Nanobody substitutions against a DUF1840 domain-containing protein

The surface covered by the nanobody combined one face of a helix with a short stretch of strand and the neighboring loops. It belonged to a DUF1840 domain-containing protein from Betaproteobacteria. All structures and binding outcomes described here came from computation, and none was measured.

Target sequence: MAALVHFESRIGNLIMFRHHATQLLKIMGLSGEVPSAILPDEISVALSRAREHPSLKDSLKDENKPTNNDNNIDLNTRAKPLFDLLERAKSRNCEVMWR

Starting nanobody: QVQLQESGGGLVMTGGSLRLSCAVSGRTSDILTMAWFRQAPGKEREFVSGMVWNIPRTYSADSVKDRFTISRDKTKNTVYLQMNSLKPEDTAVYYCAASGLLIARFNQREKNFDYWGQGTQVTVSS

A model of the two together, with the target as the first chain:
């Protein structure tokens, strides 16, 4: 069963699997609870937390991980659409909510 | 380890004002959110007011948002709750709480806070 999380804002929407959404939210220092929201002035704190997180700083981690499991897609690649949405929401002074 | 110590409680008349303080010590770099909760006799602990540590955004429960103001003094690692226009229903033990999470307006619940002070009694008399 694949649960989805819908990130919604005045300037764009994004849907992703709940597992990935929860992982990224926690990396940003959020609780990962659904539903929830983030306000524009909180976004910079969340993104700063995420940029410093080991899971994202180590985007080229190849320590012999010949995984035939494509579910190990680089976390930075999965995060980019969400971080782009958050950056745009911050610049437009818009909140982002998810359910 | 983070330690929280409240002070400033006491007895005050209806309509009066009181300022609570919360001294924060230990590994304060681990804190993203600070809040005040309160618990009246026979009731569950409820959120009063909170703030994200490094930005000027605050949140308050509807019942107090025009009367109570949370703030902080960066130089003293101290969080305050200024309580104005006090009413008897504000009588409670007030707790300072801290979290290593960025807790936004929908998630200001007791379970999301890991560090708690001992509480300070506020009694508002008629």
């Amino acid at each position: 069963m694949a649960a989805l999380v819908h990130f919604e804002s005045r300037i764009g929407n994004l849907i992703m699997f709940r597992h990935h959404a929860t992982q990224l939210l926690k990396i940003m220092g959020l609780s990962g609870e659904v539903p929830s929201a983030i306000l524009p002035d909180e976004i910079s704190v969340a993104l700063s937390r995420a940029r410093e997180h080991p899971s994202l700083k180590d985007s080229l981690k190849d320590e012999n991980k010949p995984t035939n499991n494509d579910n190990n897609i680089d976390l930075n690649t999965r995060a980019k659409p969400l971080f782009d949405l958050l950056e745009r929401a911050k610049s437009r002074n818009c909140e982002v909510m998810w359910r | 380890q983070v330690q929280l110590q409240e002070s400033g409680g006491g007895l005050v008349m209806t309509g009066g004002s009181l300022r609570l303080s919360c001294a924060v010590s230990g590994r304060t770099s681990d804190i993203l959110t600070m809040a005040w909760f309160r618990q009246a006799p026979g009731k569950e602990r409820e959120f009063v007011s909170g703030m994200v540590w490094n930005i000027p955004r605050t949140y308050s429960a509807d019942s107090v948002k025009d009367r109570f103001t949370i703030s902080r003094d960066k130089t003293k690692n101290t969080v305050y709750l200024q309580m104005n226009s006090l009413k008897p229903e504000d009588t409670a033990v007030y707790y300072c709480a801290a979290s290593g999470l960025l807790i936004a307006r929908f998630n200001q619940r007791e379970k999301n806070f890991d560090y708690w002070g001992q509480g300070t009694q506020v009694t508002v008399s008629s």

Residues were numbered sequentially along each chain, with no antibody numbering scheme. Each step was made on the current lead and compared with it. The first lead was the starting nanobody, which could not be placed on the target with confidence.

Step 1 changed L to G at position 101 and K to Y at position 111, both in CDR3, where no contacts could yet be assigned. Predicted affinity fell. The variant's placement was also uncertain, and the effects of the two substitutions could not be separated.

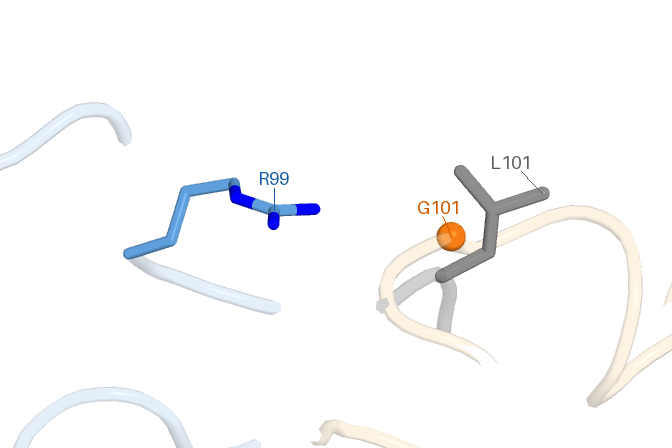
L to G at position 101 with target R99, the old binder laid onto the new pose (old side chain gray, new one orange, target residues blue). Here and below, any dashes link polar atoms that lie close in one sampled model; the text goes by what most predictions agree on, which may be fewer bonds.

Step 2 changed R to M at position 109 of CDR3, another residue without known partners. The variant underperformed in silico. It had no reliable pose to show what removing the positive charge had done.

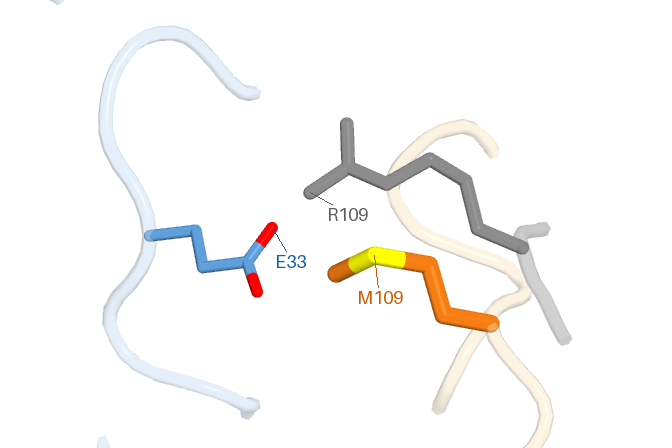
R to M at position 109, shown with target E33.

Step 3 changed I to V at position 55 in CDR2, whose contacts were likewise undefined. Predicted binding was reduced. Valine is one carbon smaller and may have offered less packing surface, but the binding mode remained unresolved.

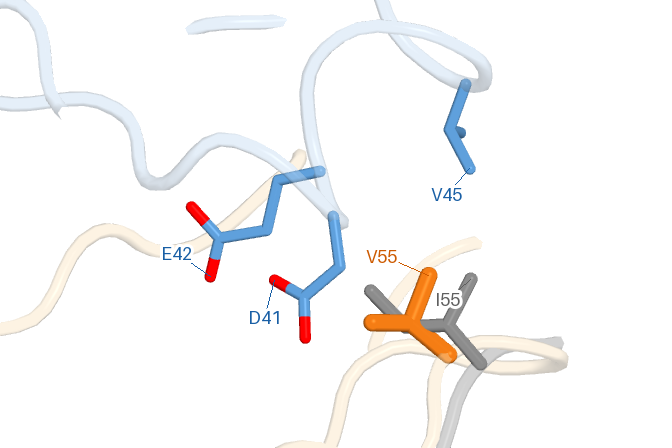
I to V at position 55, shown with target D41, E42 and V45.

Step 4 changed R to Y at position 109, with the arginine's partners still unknown. The substitution was computed to be unfavorable, and no dependable pose emerged. Since both a flexible and an aromatic neutral replacement had done worse, the charge of the arginine may have mattered.

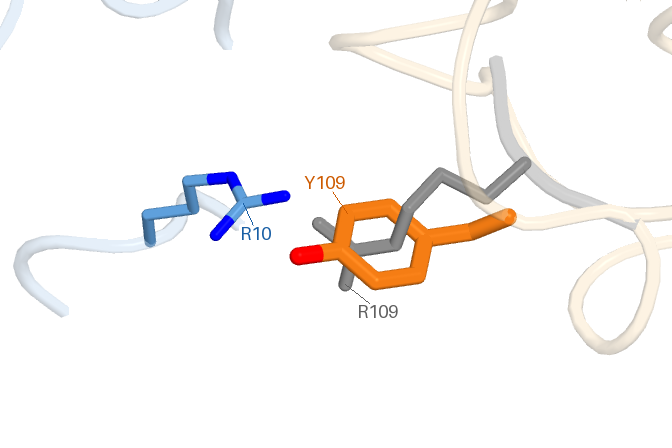
R to Y at position 109 with target R10, the old binder laid onto the new pose.

Step 5 changed N to E at position 107 in CDR3, where the asparagine had no assignable contacts. Predicted affinity rose, and the variant became the current lead. The complex could now be modelled with confidence: E107 hydrogen-bonded to target S31 and S36 and lay against target E33 and S36. The longer side chain probably brought a good hydrogen-bond acceptor within reach of both serines, outweighing repulsion from the nearby negative charge of E33.

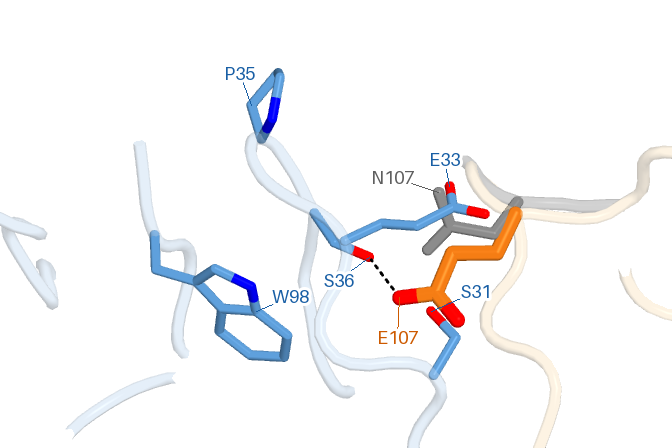
N to E at position 107, shown with target S31, E33, P35, S36 and W98.

Step 6 combined I to G at position 55 with F to R at position 106. I55 had rested on D41, E42 and V45 of the target helix, and F106, in CDR3, on S36 and A37 of the target strand. Predicted binding was greatly reduced, and the pose became uncertain. Losing two hydrophobic side chains was the likely cause, though neither could be singled out.

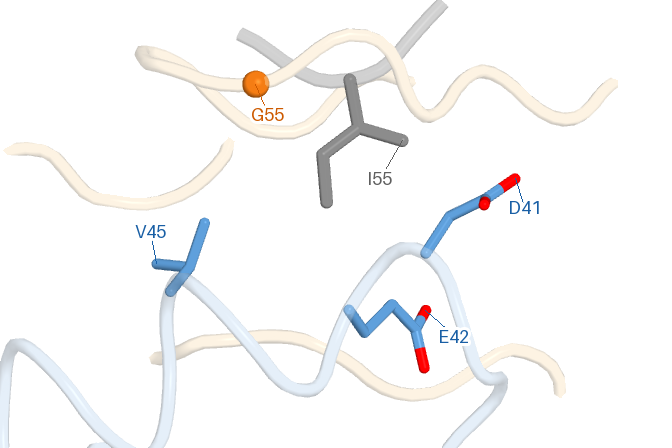
I to G at position 55, shown with target D41, E42 and V45.

Step 7 changed L to I at position 102 in CDR3. The leucine had made a backbone-to-backbone hydrogen bond with target G29 and nestled among target L30, E42, V45 and A46. Predicted affinity fell. Isoleucine kept the hydrogen bond and most of the packing, but leaned on G29 and no longer on E42. Branching closer to the backbone apparently suited this space between loop and helix less well.

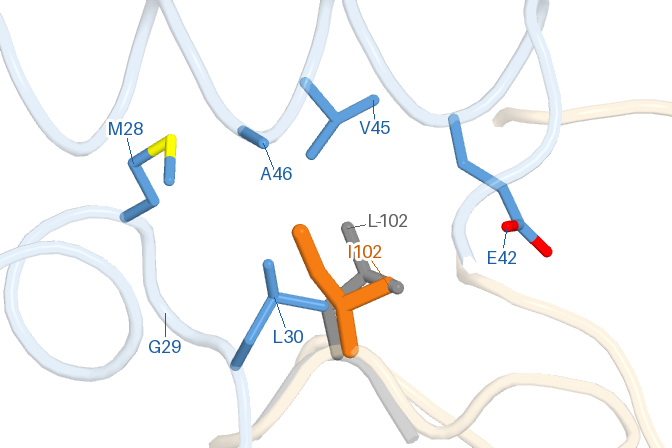
L to I at position 102, shown with target M28, G29, L30, E42, V45 and A46.

Step 8 changed I to T at position 55, which had lain against target D41, E42 and V45. The variant underperformed in silico by a wide margin and could not be placed reliably. Threonine keeps the branching of isoleucine but is smaller and polar. Together with the valine result, this suggested that the position needed nonpolar bulk.

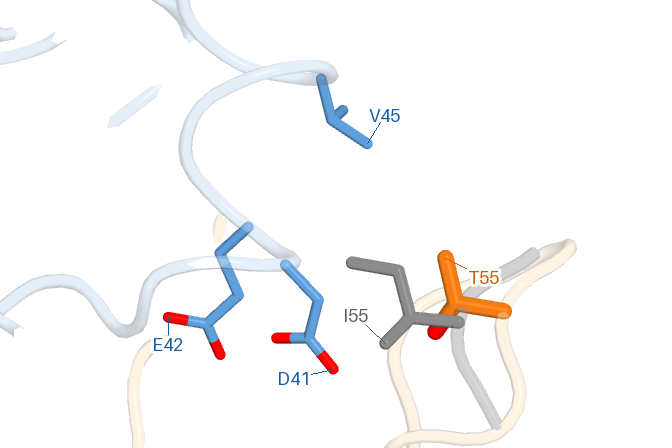
I to T at position 55 with target D41, E42 and V45, the variant laid onto the earlier design's pose.

Step 9 changed I to L at position 103, a CDR3 residue with no consistent target contact. Predicted affinity rose sharply, and the current lead now carried L103 alongside E107. The leucine only grazed target S31. Elsewhere, the backbone of binder S29 gained a hydrogen bond to target R49. Binder I55 lost its packing against target V45, binder Y59 its hydrogen bond to target E42, and binder R105 its salt bridge with target E95. These contacts did not explain so large a gain; leucine may have let CDR3 adopt a better-fitting shape.

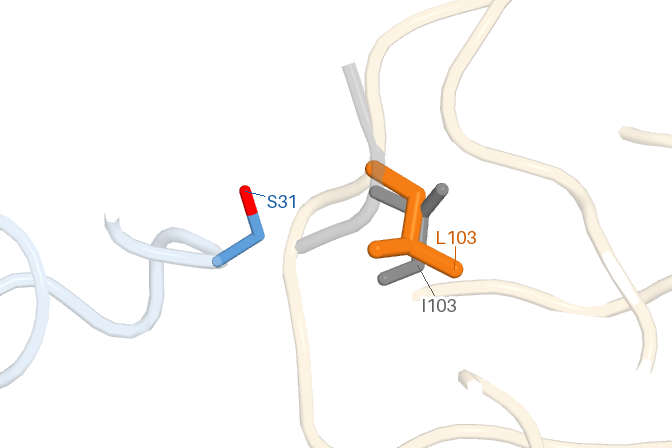
I to L at position 103, shown with target S31.

Step 10 paired G to E at position 100 with L to F at position 103, both in CDR3. The glycine had lightly touched target G29 and R49, and the leucine target S31. The pair was computed to be strongly unfavorable and left no trustworthy pose. Both substitutions added bulk, so either could have crowded the interface or distorted the loop.

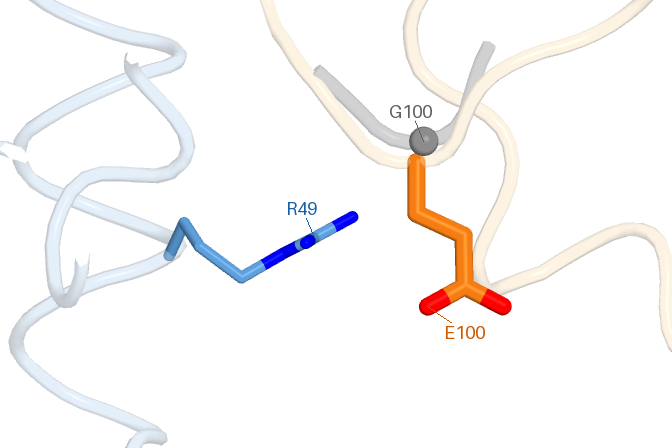
G to E at position 100, shown with target R49.

Step 11 made L to I at position 102 together with E to Q at position 107. L102 had sat between the target's loop and helix, while E107 had hydrogen-bonded to target S31 and S36 beside E33. Predicted affinity fell steeply, and the binding mode was no longer clear. Removing the like charge near E33 thus did not rescue the isoleucine substitution. Glutamine may have been a poorer partner for the serines, but it was not tested alone.

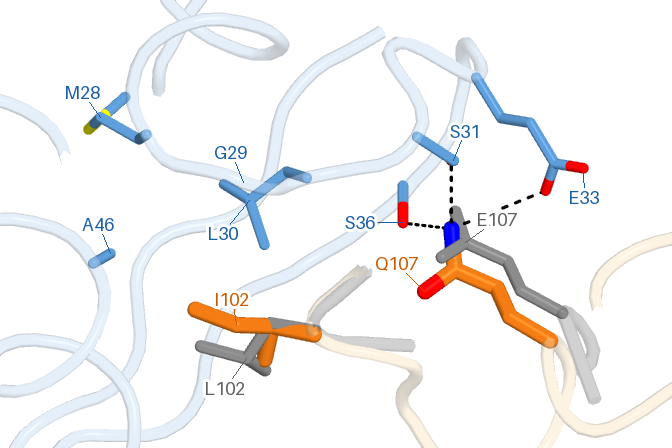
L to I at position 102 and E to Q at position 107, shown with target M28, G29, L30, S31, E33, S36 and A46.

Step 12 changed F to P at position 106, where the phenylalanine had lain against target S36. Predicted binding was much reduced, with no reliable placement. Proline removes the aromatic ring and restricts the backbone, and either effect might have unseated this part of CDR3, including the adjacent E107.

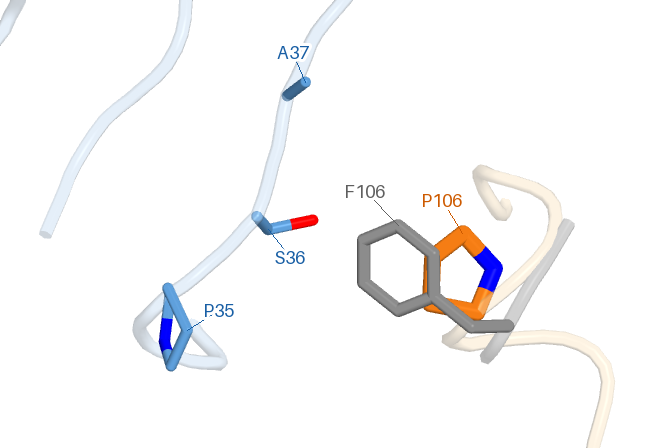
F to P at position 106, shown with target P35, S36 and A37.

Step 13 changed R to N at position 57 in CDR2. The arginine had rested on target L39 and formed salt bridges with target D41 and E42. The variant heavily underperformed in silico. Asparagine made only a hydrogen bond to E42. Binder Y59 picked up contacts with target L39 and E42, but the backbones of binder S29 and D30 lost their hydrogen bonds to target R49. A short, neutral amide seemed a poor replacement for a long, positive side chain at this acidic patch.

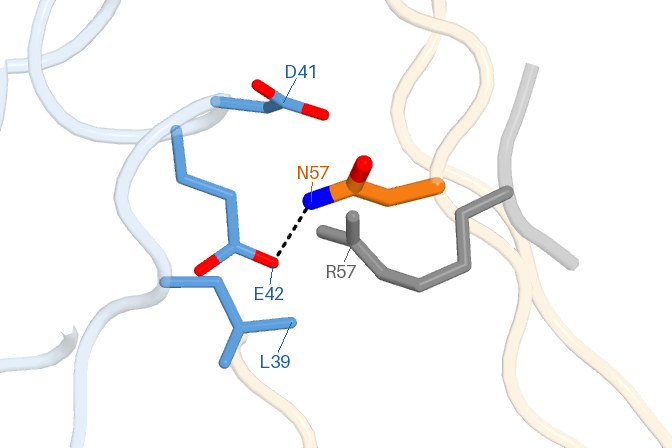
R to N at position 57, shown with target L39, D41 and E42.

Step 14 combined Q to M at position 108 with N to H at position 112, both in CDR3. Q108 had made no lasting contact, and N112 had only brushed target E33. The variant outperformed the current lead in silico and replaced it. M108 made no lasting contact either, whereas H112 lay against E33 and hydrogen-bonded to it. Binder K111 gained a salt bridge with E33, and binder E107 stopped packing against it. Better partners for this target acid plausibly explained the gain, although neither substitution was isolated.

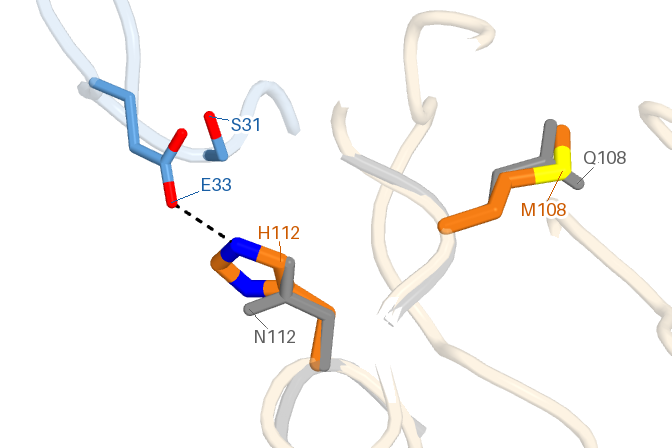
N to H at position 112 and Q to M at position 108, shown with target S31 and E33.

Step 15 changed L to F at position 32 in CDR1, which had packed against target V45 and R49. Predicted affinity fell a long way. Phenylalanine touched the same residues, the backbone of binder G100 gained a hydrogen bond to R49, and binder L102 lost contact with target A46. The larger ring may have pushed L102 out of place, though these modest shifts did not fully account for the loss.

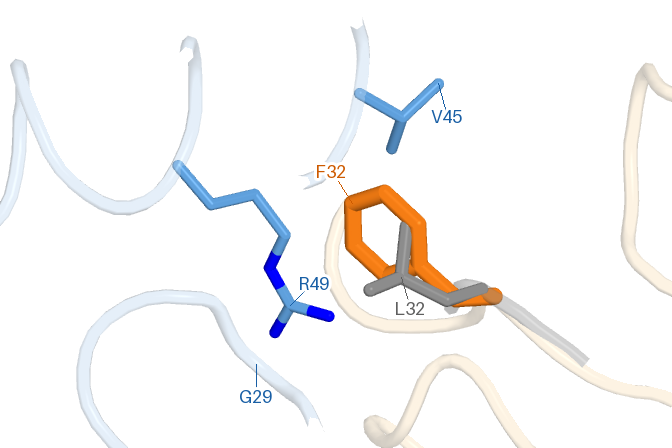
L to F at position 32, shown with target G29, V45 and R49.

Step 16 changed L to N at position 102, where leucine had bonded to the backbone of target G29 and contacted target L30, E42, V45 and A46. The substitution was computed to be highly unfavorable, and confidence in the pose was lost. Asparagine is close to leucine in shape, so its polarity was the likely problem in this mostly hydrophobic space.

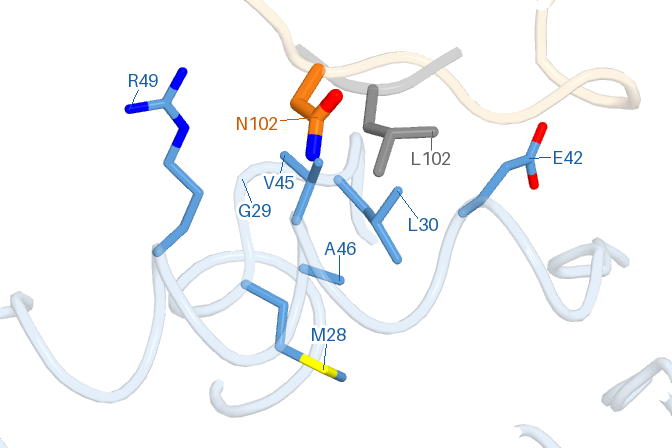
L to N at position 102, shown with target M28, G29, L30, E42, V45, A46 and R49.

Step 17 made I to D at position 31 in CDR1 and G to D at position 100 in CDR3. I31 had made glancing contact with target R49, and G100 with target G29. Predicted binding was reduced. Binder D31 packed against target V45 and R49 and formed a salt bridge with R49, and both aspartates made backbone hydrogen bonds to that arginine. However, binder L32 lost its packing against V45 and R49, and binder L101 came away from target S31. The new polar contacts apparently did not repay the lost packing and the cost of drawing charged groups out of water.

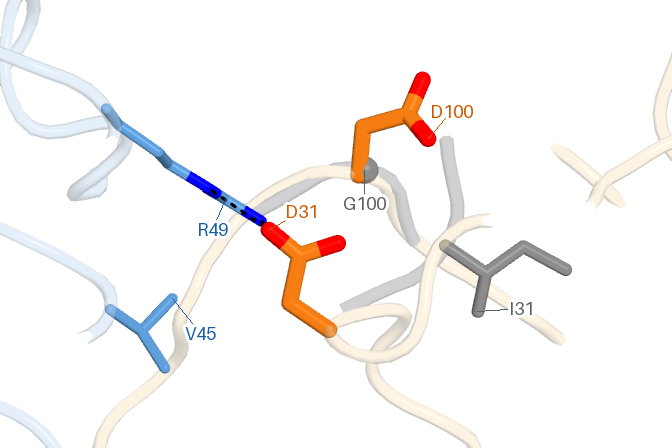
I to D at position 31 and G to D at position 100 with target V45 and R49, the old binder laid onto the new pose.

The best design overall came from step 14. It carried I to L at position 103, N to E at position 107, Q to M at position 108 and N to H at position 112. Its predicted binding was greatly improved over the starting nanobody, and its interface was modelled with confidence.

Final nanobody: QVQLQESGGGLVMTGGSLRLSCAVSGRTSDILTMAWFRQAPGKEREFVSGMVWNIPRTYSADSVKDRFTISRDKTKNTVYLQMNSLKPEDTAVYYCAASGLLLARFEMREKHFDYWGQGTQVTVSS

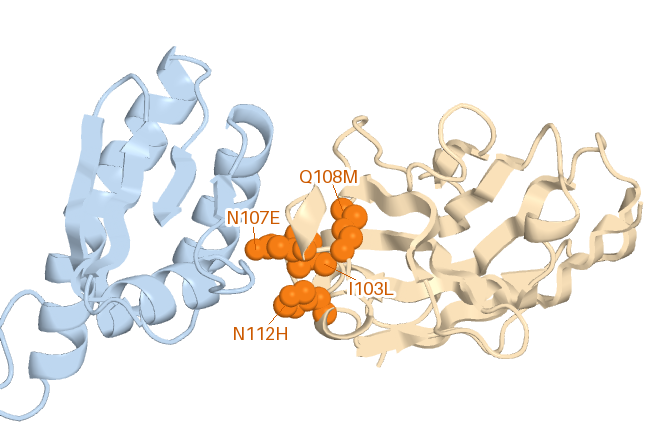
The whole final complex, with the target pale blue, the binder pale orange and the side chains that differ from the start as orange spheres.

The predictions favored a binder with closely fitted hydrophobic side chains along the target helix. Leucine at position 102 filled the space by target L30, V45 and A46 while its backbone bonded to target G29. Leucine at position 32 covered target V45 and R49, and isoleucine at position 55 lay on target D41 and E42. Beyond the helix, binder F106 rested on target S36 and binder L101 on target S31. Leucine was strongly preferred to isoleucine at position 103 despite making little contact.

Around that packing, the predictions favored matched polar partners. These were arginine at position 57 for target D41 and E42, glutamate at position 107 for target S31 and S36, and binder R109, K111 and H112 around target E33. Target R49 was held by a backbone hydrogen bond from binder D30.

The predictions argued against removing the positive charge at position 57 or 109, shrinking position 55, altering the branching or polarity of position 102, and placing phenylalanine at position 32 or proline at position 106. Both variants with an acid at position 100 also underperformed in silico, though each carried a second substitution, and an added salt bridge to target R49 brought no predicted benefit when nearby packing was lost.